Scientist: The target is the basic phospholipase A2 taipoxin alpha chain: NLLQFGFMIRCANRRSRPVWHYMDYGCYCGKGGSGTPVDDLDRCCQVHDECYGEAVRRFGCAPYWTLYSWKCYGKAPTCNTKTRCQRFVCRCDAKAAECFARSPYQNSNWNINTKARCR

The starting minibinder is: GIFDFLDDGGFDEFADEFREIFKEEVPDDDDPEDMIKWANYAFRKFYGEAKELAKGLDKKKRKKAAKSLEKFHNRLKEYFKEYLKKKKNR

The predicted pose of the binder on its target:
Amino acid sequence: NLLQFGFMIRCANRRSRPVWHYMDYGCYCGKGGSGTPVDDLDRCCQVHDECYGEAVRRFGCAPYWTLYSWKCYGKAPTCNTKTRCQRFVCRCDAKAAECFARSPYQNSNWNINTKARCR
Amino acid sequence: GIFDFLDDGGFDEFADEFREIFKEEVPDDDDPEDMIKWANYAFRKFYGEAKELAKGLDKKKRKKAAKSLEKFHNRLKEYFKEYLKKKKNR
């Protein structure tokens, strides 16, 4: 679920950056969006949004609410859940967390005007 | 699905799971304000998603779902307040 996703982000970046920095970034991070992603980090969020969309379409699950089981191994969030829906959503979150950790963060892309810039 | 989760006390089970995760992943000296900020963001998303799904429910089920989510949110805020109190007193 979305609370668990926050702890995955912290796992992958080893607390090098506060997790709340990802809740309103670019065109896609923290909000459903449109337009061209502004950078690599925003593209991680676009892919994550698409992954959640697929979870809904394929399994009818609610990604924000779906509880799964996972563990942090070093800086690798690893899924160990059983159901198709839980496993799929968990993998969406784990991939995004690792994508965030390897992507540069640009402060100028925090809280942008999406109406003007995300067409 | 999600309506069964909301009706059957799934938030209580979810709160217990979150508490266990929070205990293991957040050391005493960690920045709890970061994860509190993220939790508040997550609840705004939960509310938004619940409102969209509830448009297809009758009024009785909508009221029950809203109460369950509000109860869970209040319990989580209470846990964070206690956590900050304990850090302050150490």

Colleague: All structures and effects here are computed, not measured, and rest on how a predictive model rates the interface.

Scientist: What happens with threonine in place of the binder's Trp38, and leucine in place of both Phe46 and Ala50?

Colleague: A predicted loss. Trp38 hydrogen-bonds to the backbone of target Leu2 and nestles among Phe5, Gly6, Ile9, Val19 and Met23, while binder Phe46 covers target Leu2, Leu3, Tyr64 and Trp65. The variant cannot be placed reliably, so its contacts are unknown. The starting design remains the template, which only a gain replaces.

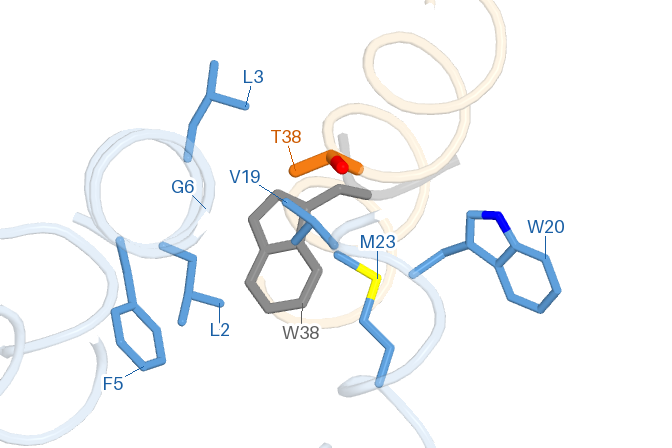
Threonine (orange) in place of Trp38 (gray), with target residues including Leu2, Phe5 and Met23 in blue. These views use one predicted model apiece and draw its polar contacts as dashes; the text follows the consensus of the predictions, so the two can differ.

Scientist: And glutamine in place of Phe18, with leucine in place of Lys37?

Colleague: The modelled interaction gets stronger. In helix 2, Gln18 gives up target Phe7, keeps Leu3 and adds a hydrogen bond to Asn1. In helix 3, Leu37 lies against target Trp20 as lysine did, perhaps suiting that ring through its nonpolar surface. Either swap could be responsible, and both enter the template.

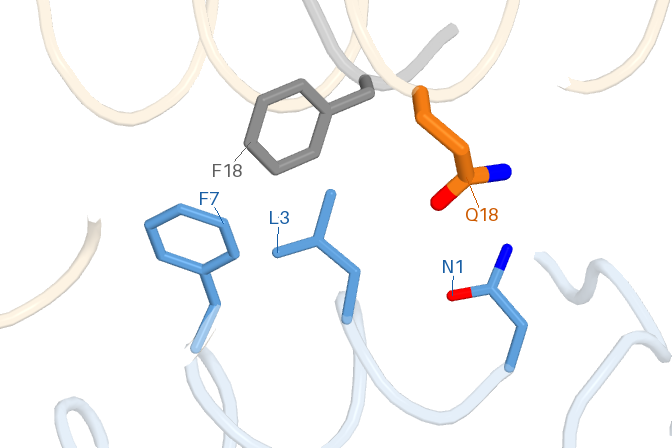
Glutamine in place of Phe18, with target Asn1, Leu3 and Phe7.

Scientist: What about phenylalanine in place of Trp38 and methionine in place of Lys45?

Colleague: That round brings a large predicted loss. Phenylalanine, smaller and lacking the indole NH, loses the hydrogen bond to target Leu2 and no longer reaches Phe5 or Ile9. Met45 still touches target Leu2 and Tyr64 but drops lysine's bond to the Gly30 backbone.

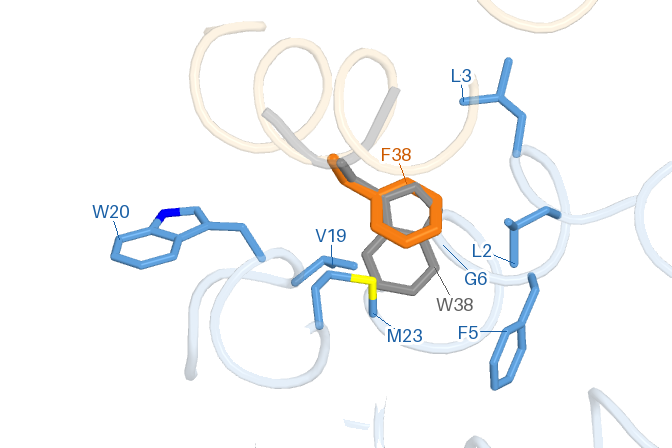
Phenylalanine in place of Trp38, near target Leu2, Phe5 and Val19.

Scientist: Methionine in place of Phe14, lysine in place of Leu37 and valine in place of Ala42?

Colleague: They are computed to be strongly unfavorable. Met14 and Lys37 keep their target partners, Trp65 and Trp20, and Val42 adds target Leu3 to Leu2. Binder Ile21, however, loses target Leu3 and Phe7, so valine's bulk may be displacing its neighbours.

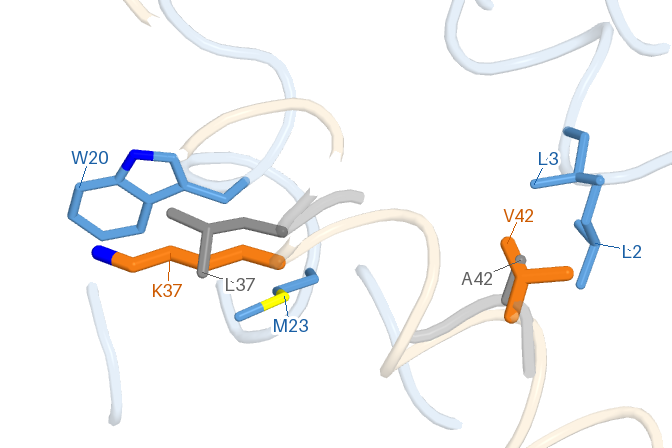
Valine in place of Ala42 and lysine in place of Leu37, with target Leu2, Leu3 and Trp20.

Scientist: How about phenylalanine in place of Gly10, methionine in place of Lys45 and glutamine in place of Phe46?

Colleague: A predicted gain, and all three join the template. Phe10 reaches target Trp65, where glycine had no lasting contact. Gln46 leaves target Leu2 but stays against Tyr64 and Trp65, adding a hydrogen bond to Tyr64's backbone. Met45 again forfeits the bond to target Gly30, so it may simply be tolerated.

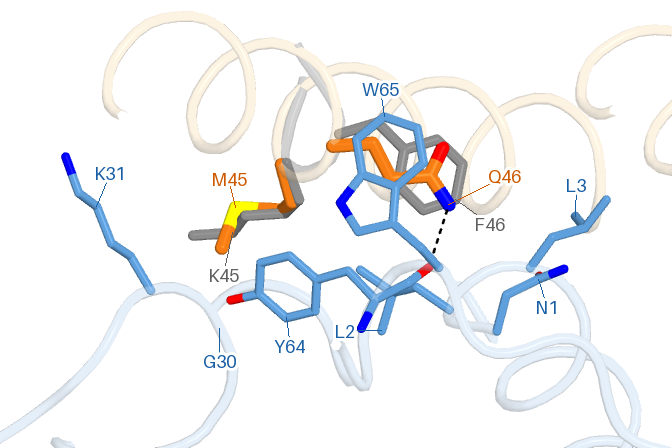
Methionine in place of Lys45 and glutamine in place of Phe46, with target Leu2, Gly30, Tyr64 and Trp65.

Scientist: Lysine in place of Met35, with serine in place of Ala39?

Colleague: The modelled interaction gets much weaker. Met35 spans target Gly6, Phe7, Arg10 and Val19, whereas lysine retains only Phe7. Binder Glu25 and Asp30 lose their salt bridges to target Arg10, possibly disturbed by the added positive charge. Binder position 39 only grazes target Leu3 either way.

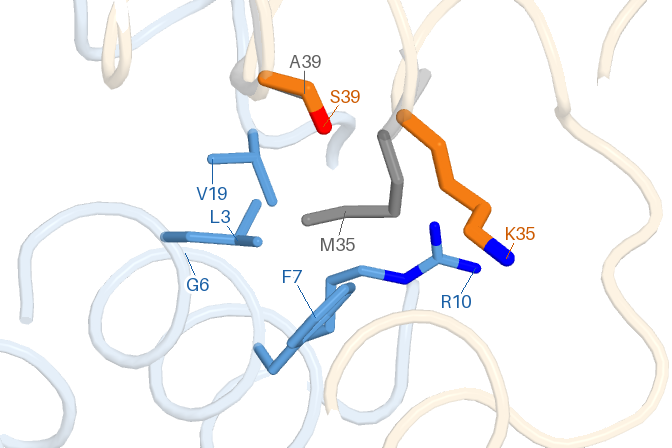
Lysine in place of Met35 and serine in place of Ala39, with target Leu3, Phe7 and Arg10.

Scientist: What of alanine in place of Ile2, leucine in place of Phe22 and valine in place of Ala42?

Colleague: Together they are computed to be unfavorable. Leu22 and Val42 each add contact with target Leu3, while binder Gln46 stops resting against target Tyr64. Binder position 2 has no stable target contact before or after. Extra contact need not mean a better fit.

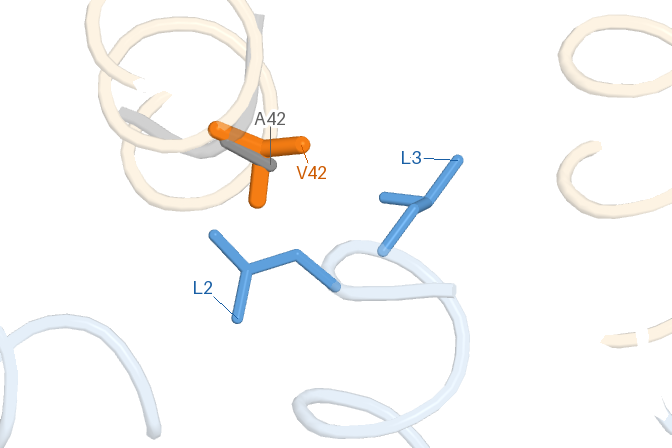
Valine in place of Ala42, beside target Leu2 and Leu3.

Scientist: Glycine in place of Phe14, glutamine in place of Glu25 and asparagine in place of Tyr41?

Colleague: The predicted loss is large. Glycine abandons target Asn1 and Trp65 and may loosen helix 2. Neutral Gln25 cannot form the salt bridge to target Arg10. The shorter Asn41 keeps target Met23 but misses Leu2 and Gly30.

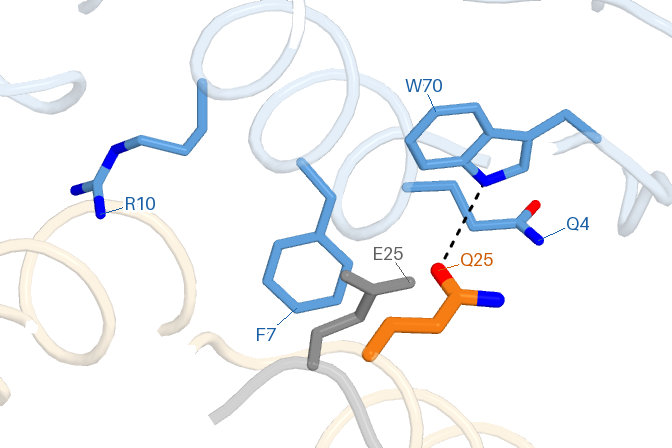
Glutamine in place of Glu25, with target Gln4, Phe7, Arg10 and Trp70.

Scientist: Suppose glutamine in place of Glu25 comes with leucine in place of Phe5 and valine in place of Ala42?

Colleague: The modelled interaction weakens. Gln25 keeps its backbone hydrogen bond to target Arg10 but loses the salt bridge, suggesting that charge matters. Val42 again adds target Leu3, and Leu5 merely brushes target Ala62.

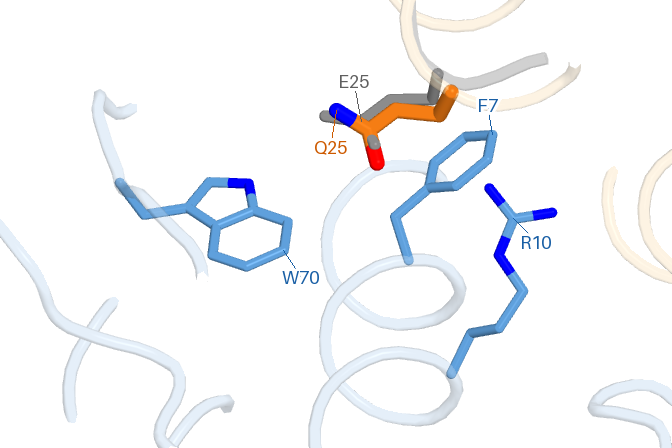
Glutamine in place of Glu25, near target Phe7, Arg10 and Trp70.

Scientist: And just alanine in place of Ile2 with leucine in place of Phe22?

Colleague: A predicted loss, even without Val42. Binder position 22 shifts from target Phe7 to Leu3, giving up an aromatic pairing. That may be the cost, though trimming Ile2 could affect the binder's own fold.

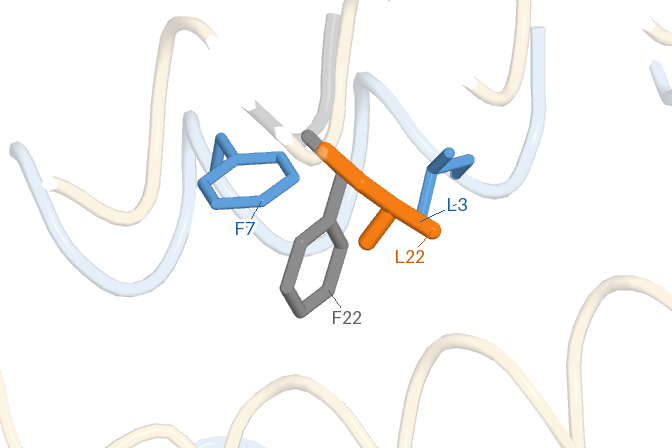
Leucine in place of Phe22, with target Leu3 and Phe7.

Scientist: Leucine in place of Phe5, glutamine in place of Glu25 and phenylalanine in place of Trp38?

Colleague: This round is computed to be highly unfavorable. Gln25 trades target Phe7 and Arg10 for Trp70. Phe38 loses target Phe5, Ile9 and the hydrogen bond to Leu2, so two neighbouring patches suffer together. Binder Leu5 finds no consistent partner.

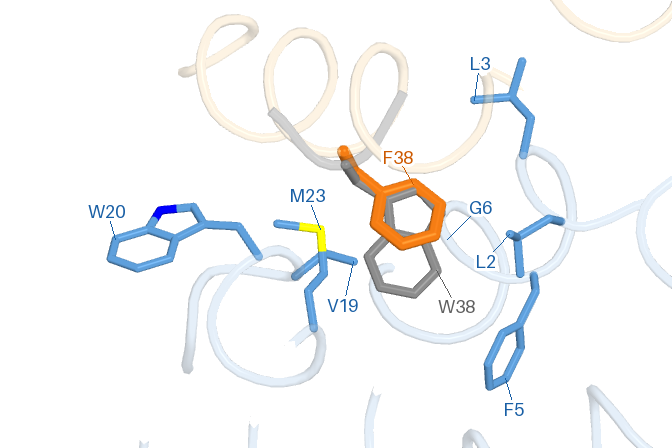
Phenylalanine in place of Trp38, among target Leu2, Phe5, Gly6 and Met23.

Scientist: What follows from tyrosine in place of Phe11, phenylalanine in place of Met35 and leucine in place of Tyr41?

Colleague: A much weaker modelled interaction. Tyr11 stays on target Trp65, but Phe35 holds only target Phe7, and Leu41 only target Met23. A rigid ring at 35 perhaps cannot follow the surface as flexible methionine does.

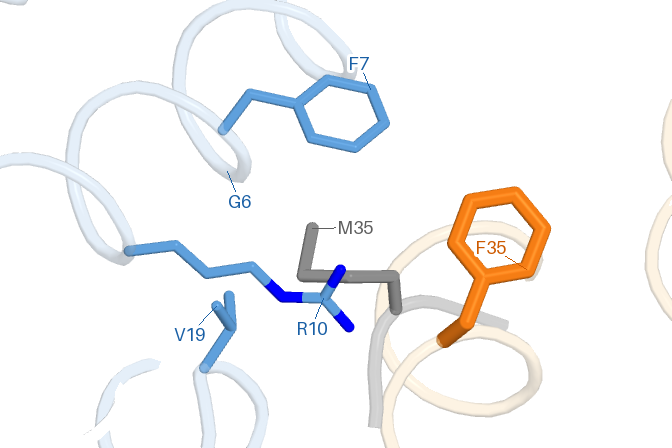
Phenylalanine in place of Met35, with target Gly6, Phe7, Arg10 and Val19.

Scientist: Phenylalanine in place of Trp38, valine in place of Ala42 and glutamine in place of Arg62?

Colleague: They give a large predicted loss. Phe38 picks up target Trp20 and Val42 picks up target Leu3, which apparently cannot make up for losing target Phe5, Ile9 and the Leu2 hydrogen bond. Binder position 62, in helix 4, stays out of the interface.

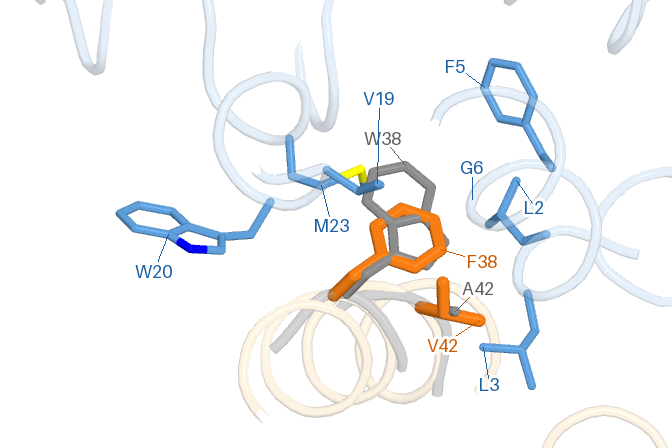
Phenylalanine in place of Trp38 and valine in place of Ala42, with target Leu2, Leu3 and Trp20.

Scientist: And phenylalanine in place of Trp38 with histidine in place of Leu69?

Colleague: The modelled interaction gets far weaker. Phe38 loses the same hydrogen bond and reach, while neither residue at binder position 69 steadily touches the target. That points toward the missing tryptophan, although histidine might also unsettle the fold.

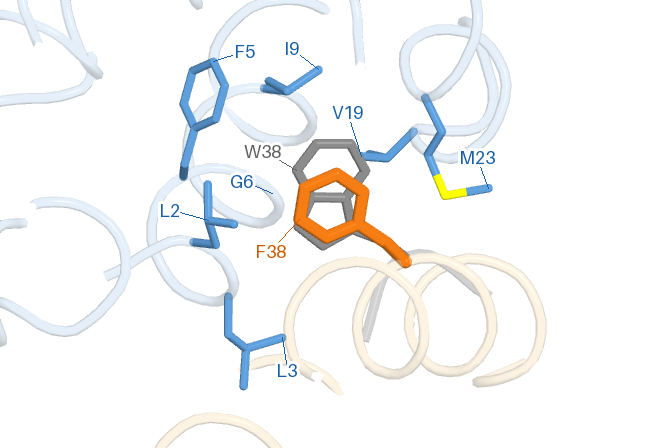
Phenylalanine in place of Trp38, with target Leu2, Phe5 and Ile9.

Scientist: How does serine in place of Ile21 fare with leucine in place of Val26?

Colleague: The pair is computed to be very unfavorable. Ile21 covers target Leu3, Gln4 and Phe7, whereas small, polar serine scarcely reaches Gln4. Leu26, in the binder's loop, keeps target Phe7, so lost hydrophobic cover at 21 seems the likelier cause.

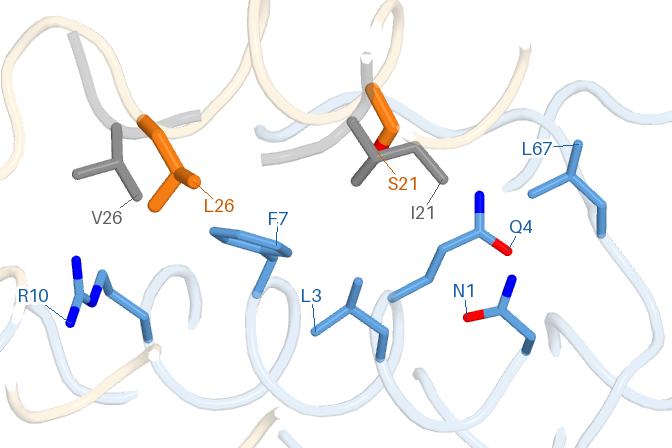
Serine in place of Ile21 and leucine in place of Val26, with target Leu3, Gln4 and Phe7.

Scientist: Glutamine in place of Val26 and tyrosine in place of Phe72?

Colleague: That is a predicted loss. Where valine sits against target Phe7, Gln26 only skims Phe7 and Arg10, and the binder's salt bridges to target Arg10 and Arg15 disappear. Tyr72 also loses phenylalanine's contact with target Trp65.

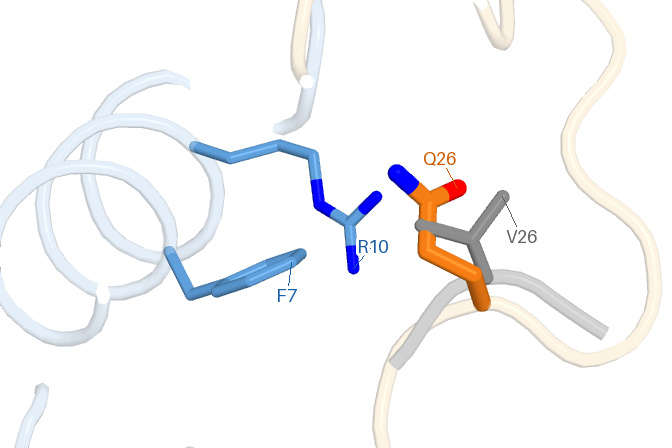
Glutamine in place of Val26, near target Phe7 and Arg10.

Scientist: What about arginine in place of Val26 and methionine in place of Glu49?

Colleague: The modelled interaction weakens sharply. Met49 touches target Tyr64 and Trp65 but lacks glutamate's hydrogen bond to Trp65. Arg26 keeps target Phe7, yet binder Glu25 parts from target Arg10, perhaps diverted by the new charge next door.

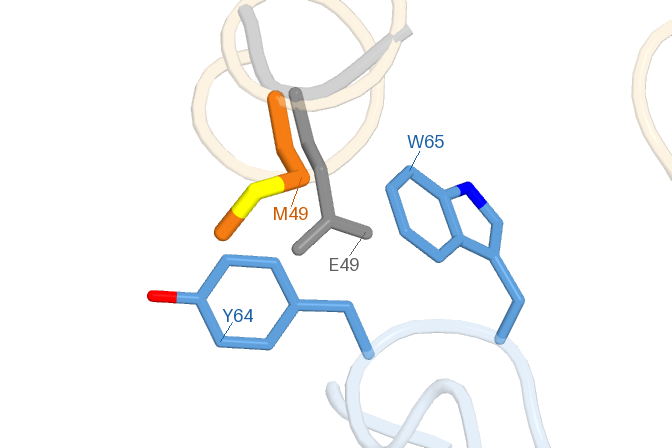
Methionine in place of Glu49, with target Tyr64 and Trp65.

Scientist: Isoleucine in place of Phe11 and valine in place of Met35?

Colleague: A large predicted loss. Ile11 lets go of target Trp65, Val35 reaches only target Phe7, and binder Glu25 loses target Arg10. Both swaps remain hydrophobic, which suggests that length and shape matter too.

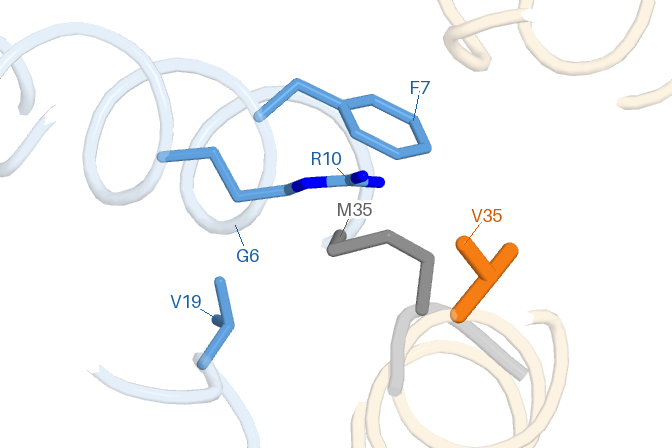
Valine in place of Met35, with target Gly6, Phe7, Arg10 and Val19.

Scientist: Which design comes out best overall?

Colleague: The template from the fifth round, carrying Phe10, Gln18, Leu37, Met45 and Gln46, a large predicted gain over the start: GIFDFLDDGFFDEFADEQREIFKEEVPDDDDPEDMILWANYAFRMQYGEAKELAKGLDKKKRKKAAKSLEKFHNRLKEYFKEYLKKKKNR

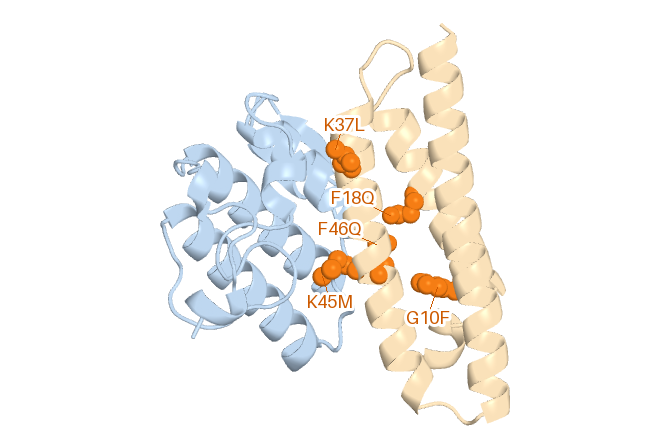
The final complex, with the target pale blue, the binder pale orange and side chains that differ from the start as orange spheres.

Scientist: So what does this target want from a binder?

Colleague: The predictions favor a hydrophobic centre on helix 3. Tryptophan at 38 reaches target Phe5 and Ile9 while bonding to the Leu2 backbone, flexible methionine at 35 lies between target Phe7 and Val19, and tyrosine at 41 spans target Leu2, Met23 and Gly30. Nonpolar binder Ile21, Phe22 and Val26 cover target Phe7, and phenylalanines at 10, 11, 14 and 72 gather around target Trp65.

Around these, they favor polar partners: acids at 25 and 30 for target Arg10, with the latter also meeting Arg15, glutamines at 18 and 46 for target Asn1 and the Tyr64 backbone, and glutamate at 49 for target Trp65. Binder Asp34, never varied, bonds to the backbone of target Val19 and Trp20.

They disfavor designs that shrink binder Trp38, Tyr41 or Ile21, replace Met35, enlarge Ala42, neutralize Glu25 or add positive charge near target Arg10. Because every round combines swaps, each single-position preference remains an inference.